Q: The target is holo-[acyl-carrier-protein] synthase from Pseudomonadota.

Its sequence: MSIYGIGTDICAIARIEEAVARFGDGFYERILTEKERSREWTVPKLARRWAIKESVSKALGCGIGAKVGFQDIDVYHDENGKPHCVVRGFEHLIIHVSASDDTAYASAFAVAETRDA

The starting minibinder: QDLNEEFGLPDSDASLAWILLEEIEERMENGESSEEIEDLLEYVREFFEDDEAFERFVEFFRNR

Predicted structure:
Amino acid sequence: MSIYGIGTDICAIARIEEAVARFGDGFYERILTEKERSREWTVPKLARRWAIKESVSKALGCGIGAKVGFQDIDVYHDENGKPHCVVRGFEHLIIHVSASDDTAYASAFAVAETRDA
Amino acid sequence: QDLNEEFGLPDSDASLAWILLEEIEERMENGESSEEIEDLLEYVREFFEDDEAFERFVEFFRNR
């Protein structure tokens, strides 16, 4: 078992608000998977999810782009509220995520690790 | 690779540009007017220091 990678991101909530204002529901649909969209989303919550997915992509060593997109990253919470993350094409990794937000910013941290053989 | 590092953009700007170009592409396919598309492209272009950087990023996006 070893650390595959780590990533962090800080996201200005106002930047997400601007994108939502310009692109409307299309922006939400680009960030959120179909499963994730079944819940209610506010701009601060979307910014937190953005920061999580950015952090995950950095932990995988590629960033958001052609290899891994926002739609490839699915985040859900268990009954205790702990987030869990699965990435298409990286199911062999265990991916840990954590996020927080303040009035102006959301931040997140991701650790990807290999499974035991 | 990390597009922010490849194109010299702040952490969030490359990812934002990428998904906004995806949305613009879909709107073009759905028949939105050239004027509306150009307005959205101009918003994305403002992320970049100059037009050359923007055009290189768009070309990279198109070749994905």

A: Every structure and binding effect here comes from computation rather than measurement.

Q: The first mutant of the binder has serine in place of Gln1, which grazes the target's Gly61 to Gly63, and lysine in place of Glu26, which forms a salt bridge with the target's Arg30. What happens?

A: It ranks about level with the starting design, which remains the incumbent. Ser1 stays marginal, while Lys26 pairs with the target's Glu29 instead. Trading one salt bridge for another may explain the tie.

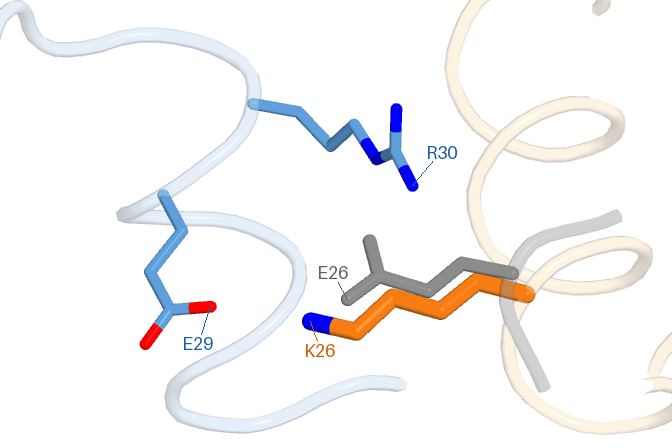
Lysine in place of Glu26 near the target's Glu29 and Arg30, with the old side chain gray, the new one orange and target residues blue. Throughout, dashed lines are the polar contacts of just the one model drawn; some don't hold up in repeat predictions, and the text doesn't count them.

Q: What about aspartate in place of that same Glu26, with proline in place of Arg27, which hydrogen-bonds to the backbone of the target's Phe23?

A: This is a far poorer predicted binder, and it cannot be placed reliably on the target. Proline lacks a backbone NH and probably disrupts the binder's second helix, though the shorter reach of aspartate could also contribute.

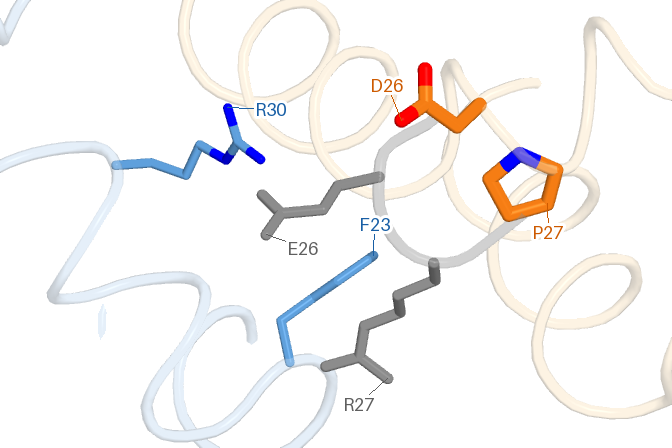
Proline in place of Arg27 and aspartate in place of Glu26, overlaid on the earlier pose beside the target's Phe23 and Arg30.

Q: And asparagine alone in place of Gln1, at the fringe of the target's Gly61 to Gly63?

A: Predicted affinity is essentially unchanged. Asn1 only brushes the target's Gly63, so this end of the binder seems to contribute little.

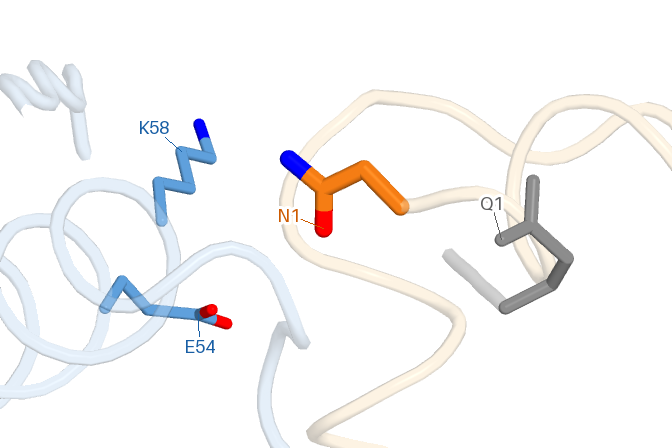
Asparagine in place of Gln1, with the old binder overlaid on the new pose and the target's Glu54 and Lys58 drawn.

Q: Next comes histidine in place of Leu3, which skims the target's Ile64 and Gly65, and tyrosine in place of Asp13, which is salt-bridged to the target's Arg15.

A: The mutant ranks about the same, so the incumbent stays. His3 remains peripheral, and Tyr13 rests against the target's Arg15. An aromatic ring can lie along an arginine, which may make up for the lost charge pair.

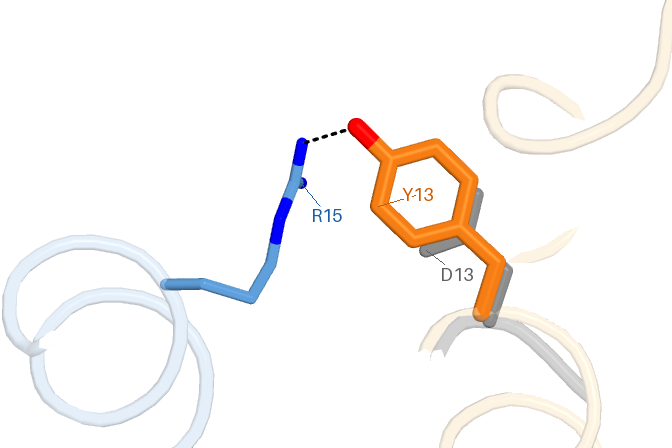
Tyrosine in place of Asp13, beside the target's Arg15.

Q: How about alanine in place of Asn4, which has no lasting target contact, and aspartate in place of Ser12, which lightly touches the target's Asp9, Ile10, Trp50 and Glu54?

A: This is a better predicted binder, and it becomes the incumbent. Asp12 packs against the target's Trp50 and hydrogen-bonds to it, which may outweigh sitting near the like charges of the target's Asp9 and Glu54. Ala4 stays off the target but could steady the binder's first helix. Neither swap can be credited alone.

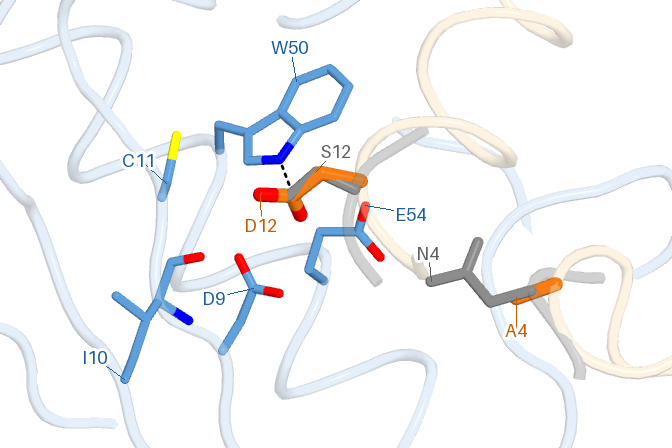
Aspartate in place of Ser12 and alanine in place of Asn4, with the target's Asp9, Trp50 and Glu54.

Q: The binder's Ile24 leans on the target's Phe23. What does glutamate in place of Ile24 do?

A: It is expected to reduce affinity. Glu24 makes no steady contact, and the binder's Leu16, Leu20 and Glu23 lose packing against the target's Arg15, Phe27 and Phe23, respectively. A charged side chain probably makes a poor cover for this aromatic patch.

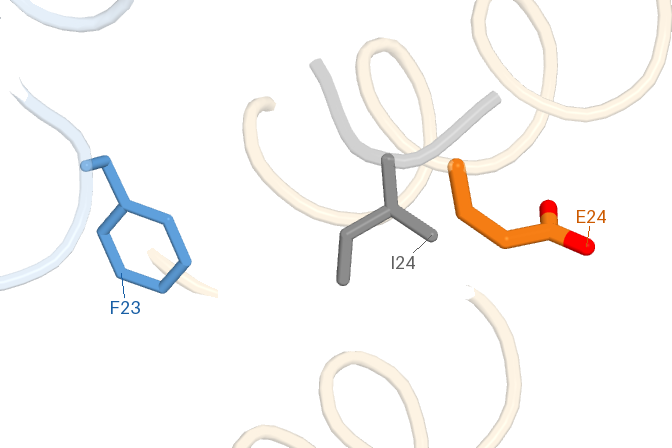
Glutamate in place of Ile24, near the target's Phe23.

Q: In the binder's third helix, Tyr43 hydrogen-bonds to the target's Glu18 and packs against its Glu18, Arg22 and Phe23. What about isoleucine in place of Tyr43?

A: That ranks worse. Ile43 keeps the target's Arg22 and Phe23 but loses Glu18, while the binder's Asp12 and Phe47 stop packing on the target's Trp50 and Arg15. The shorter, branched side chain seems to fill this space less well.

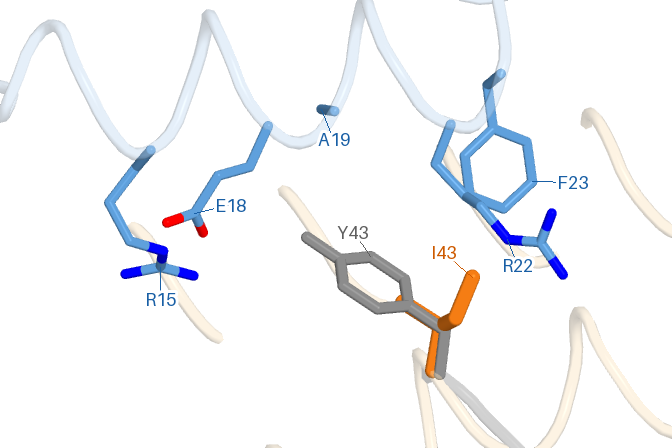
Isoleucine in place of Tyr43, with the target's Glu18, Arg22 and Phe23.

Q: The binder's Glu23 lies against the target's Phe23, Gly26 and Arg30, forming a salt bridge with the arginine. Suppose there is methionine in place of Glu23, plus leucine in place of Ile24, another partner of the target's Phe23.

A: The result is a poorer predicted binder. Met23 keeps the packing and reaches the target's Phe27, but cannot form the salt bridge. Leu24 loses steady contact, and the binder's Leu20 and Glu22 slip from the target's Phe27 and Arg30, respectively. Either swap could be responsible, but being nonpolar does not seem enough to preserve position 24's contact.

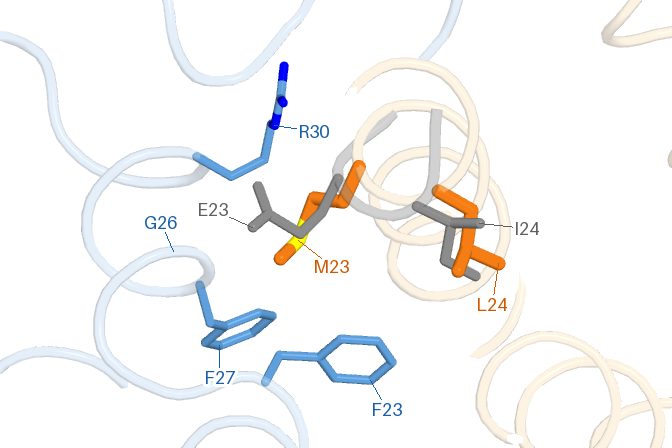
Methionine in place of Glu23 and leucine in place of Ile24, with the target's Phe23, Gly26, Phe27 and Arg30.

Q: The binder's Ile19 nestles among the target's Phe27, Arg30, Ile31, Trp50 and Phe70. How does valine in place of Ile19 fare?

A: It is expected to enhance affinity, and this mutant takes over as the incumbent, carrying Ala4 and Asp12 along. Val19 keeps the same neighbors except the target's Phe27. The contacts alone do not explain the gain; perhaps a smaller side chain lets the helix settle more comfortably into this largely hydrophobic pocket.

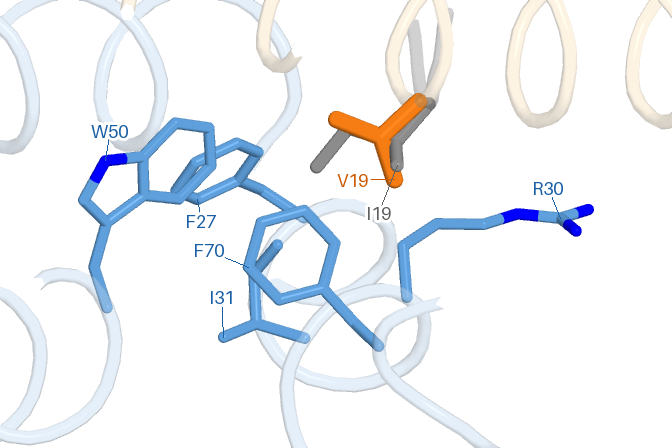
Valine in place of Ile19, among the target's Phe27, Arg30, Ile31, Trp50 and Phe70.

Q: Now take arginine in place of Leu3, at the edge of the target's Ile64 and Gly65, and glycine in place of Glu52, which is off the interface.

A: The mutant ranks worse. Neither new residue holds a target contact, and although the binder's Tyr43 gains a hydrogen bond to the target's Arg15, the contacts offer no clear cause. Glycine may loosen the binder's fourth helix, but its effect cannot be separated from the arginine's.

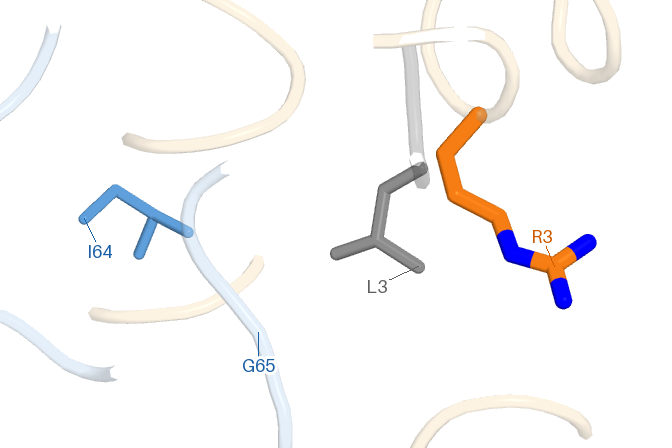
Arginine in place of Leu3, near the target's Ile64 and Gly65.

Q: What about phenylalanine in place of Tyr43, which hydrogen-bonds to the target's Glu18 and rests on its Arg22 and Phe23?

A: It is a comparable predicted binder, and the incumbent stands. Phe43 packs against the target's Glu18, Arg22 and Phe23, and the binder's Asp39 gains a backbone hydrogen bond with that Arg22. Set beside the isoleucine result, this suggests the ring matters more than the hydroxyl.

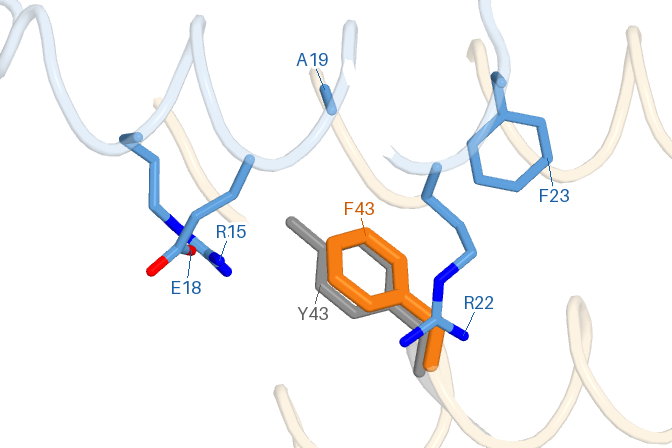
Phenylalanine in place of Tyr43, with the target's Glu18, Arg22 and Phe23.

Q: Consider tyrosine in place of Asp13, the salt-bridge partner of the target's Arg15, with asparagine in place of Trp18, which covers the target's Gly65 and Ala66.

A: This pair is expected to reduce affinity. Tyr13 packs against the target's Arg15 and hydrogen-bonds to it, but Asn18 has no steady partner, and the binder's Ser15 loses the target's Ile64 and Phe70. New contacts from the binder's Val19 and Glu22 apparently do not compensate. Since Tyr13 is tolerated in an earlier pairing, losing tryptophan's broad cover over the loop is the likelier cause.

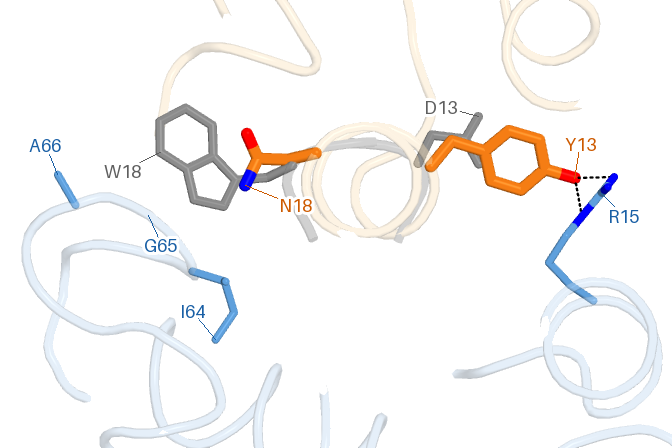
Tyrosine in place of Asp13 and asparagine in place of Trp18, with the target's Arg15, Ile64, Gly65 and Ala66.

Q: And lysine in place of Glu36, which has no regular contact with the target?

A: Expected affinity hardly moves. Lys36 also stays clear of the target, which probably makes the charge reversal harmless.

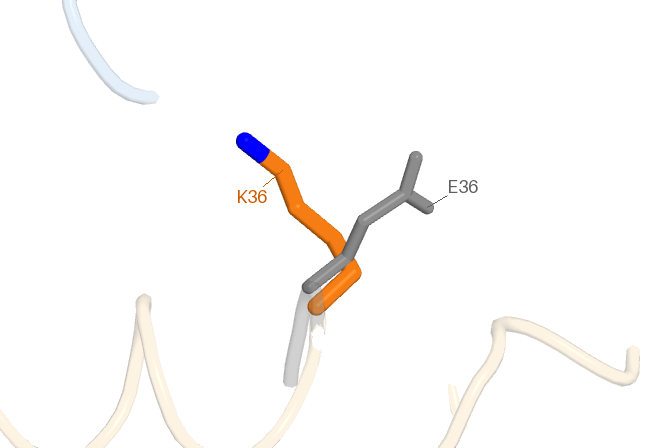
Lysine in place of Glu36, with no target residue close enough to draw.

Q: What of lysine in place of Glu23, which touches the target's Phe23 and Gly26 and pairs with its Arg30?

A: It ranks far worse, with no trustworthy binding arrangement. The swap removes a salt bridge and would put a positive charge beside the target's Arg30, so repulsion is a plausible reason. With the methionine mutant, it points to a preference for an acid here.

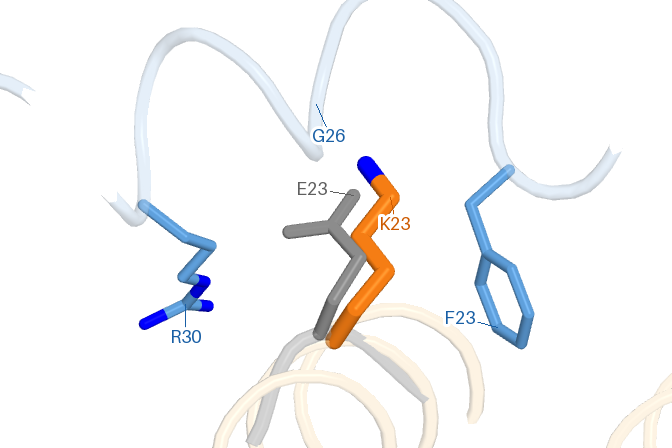
Lysine in place of Glu23, with the target's Phe23, Gly26 and Arg30.

Q: Another mutant has arginine in place of Glu5, which is off the interface, and phenylalanine in place of Tyr43, the neighbor of the target's Glu18, Arg22 and Phe23.

A: It ranks level with the incumbent and is not kept. Arg5 finds no target partner, and Phe43 packs against the same residues without the hydrogen bond, as it does alone.

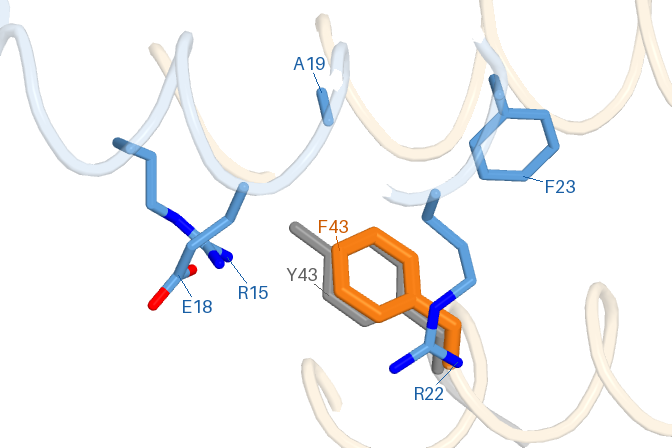
Phenylalanine in place of Tyr43, beside the target's Glu18, Arg22 and Phe23.

Q: And phenylalanine in place of Tyr43 at that same site, paired with lysine in place of the binder's Glu29, which makes no steady target contact?

A: Predicted binding is again much the same. Phe43 repeats its packing, and Lys29 engages nothing on the target, so its charge seems unimportant.

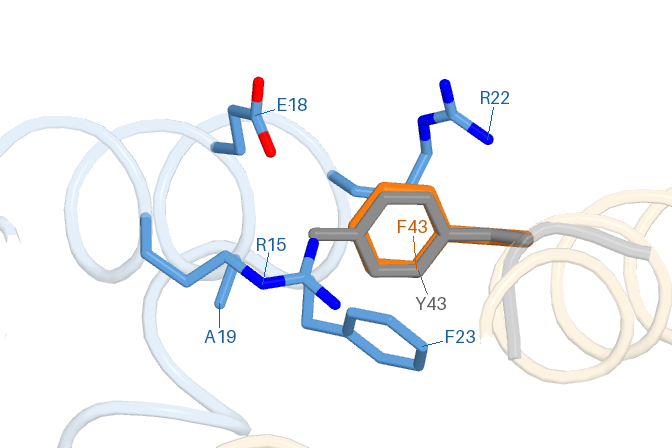
Phenylalanine in place of Tyr43, shown with the target's Glu18, Arg22 and Phe23.

Q: What about glutamate in place of Ser34 and lysine in place of Arg62, both away from the target?

A: This is neither a better nor a poorer predicted binder, and the incumbent holds. Both new side chains remain off the interface, which likely explains the indifference.

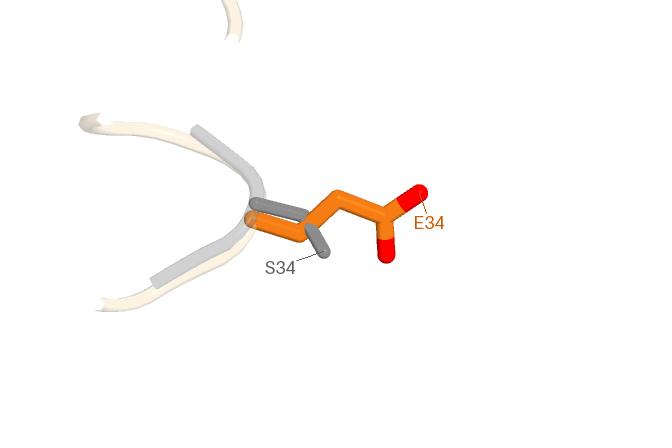
Glutamate in place of Ser34, with no target residue near enough to show.

Q: Which design comes out best overall?

A: The incumbent, with alanine in place of Asn4, aspartate in place of Ser12 and valine in place of Ile19. It is a far better predicted binder than the start, and its interface is modelled with confidence.

Its sequence: QDLAEEFGLPDDDASLAWVLLEEIEERMENGESSEEIEDLLEYVREFFEDDEAFERFVEFFRNR

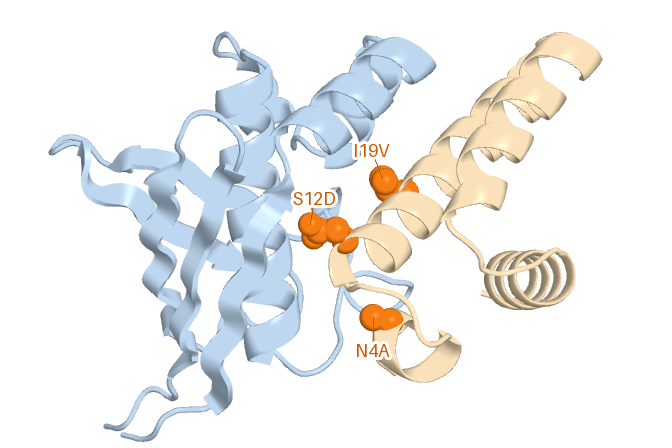
The whole final complex, with the target pale blue, the binder pale orange and side chains that differ from the start as orange spheres.

Q: So what does this target want from a binder?

A: The predictions favor an interface carried mainly by the binder's second helix, with a nonpolar center. Valine suits position 19 better than isoleucine, in the pocket by the target's Ile31, Trp50 and Phe70. The binder's Leu16, Leu20, Ile24 and Leu40 cover the target's Phe23 and Phe27, though of these only Ile24 is varied. Large rings are favored at the edges: tyrosine or phenylalanine at binder position 43, against the target's Arg22 and Phe23, and probably tryptophan at binder position 18, over the target's Gly65 and Ala66.

Among polar contacts, the clearest preference is for the binder's Glu23 facing the target's Arg30. The binder's Asp12, favored together with Ala4, hydrogen-bonds to the target's Trp50. Its Asp11 and Ser15 meet the target's Lys58 and Glu54 but are untested, while its positions 13 and 26 appear more flexible.

The predictions argue against lysine at binder position 23, glutamate at 24 and isoleucine at 43 and, less directly, against proline or glycine within the helices. Most other changes away from the interface leave predicted affinity where it is.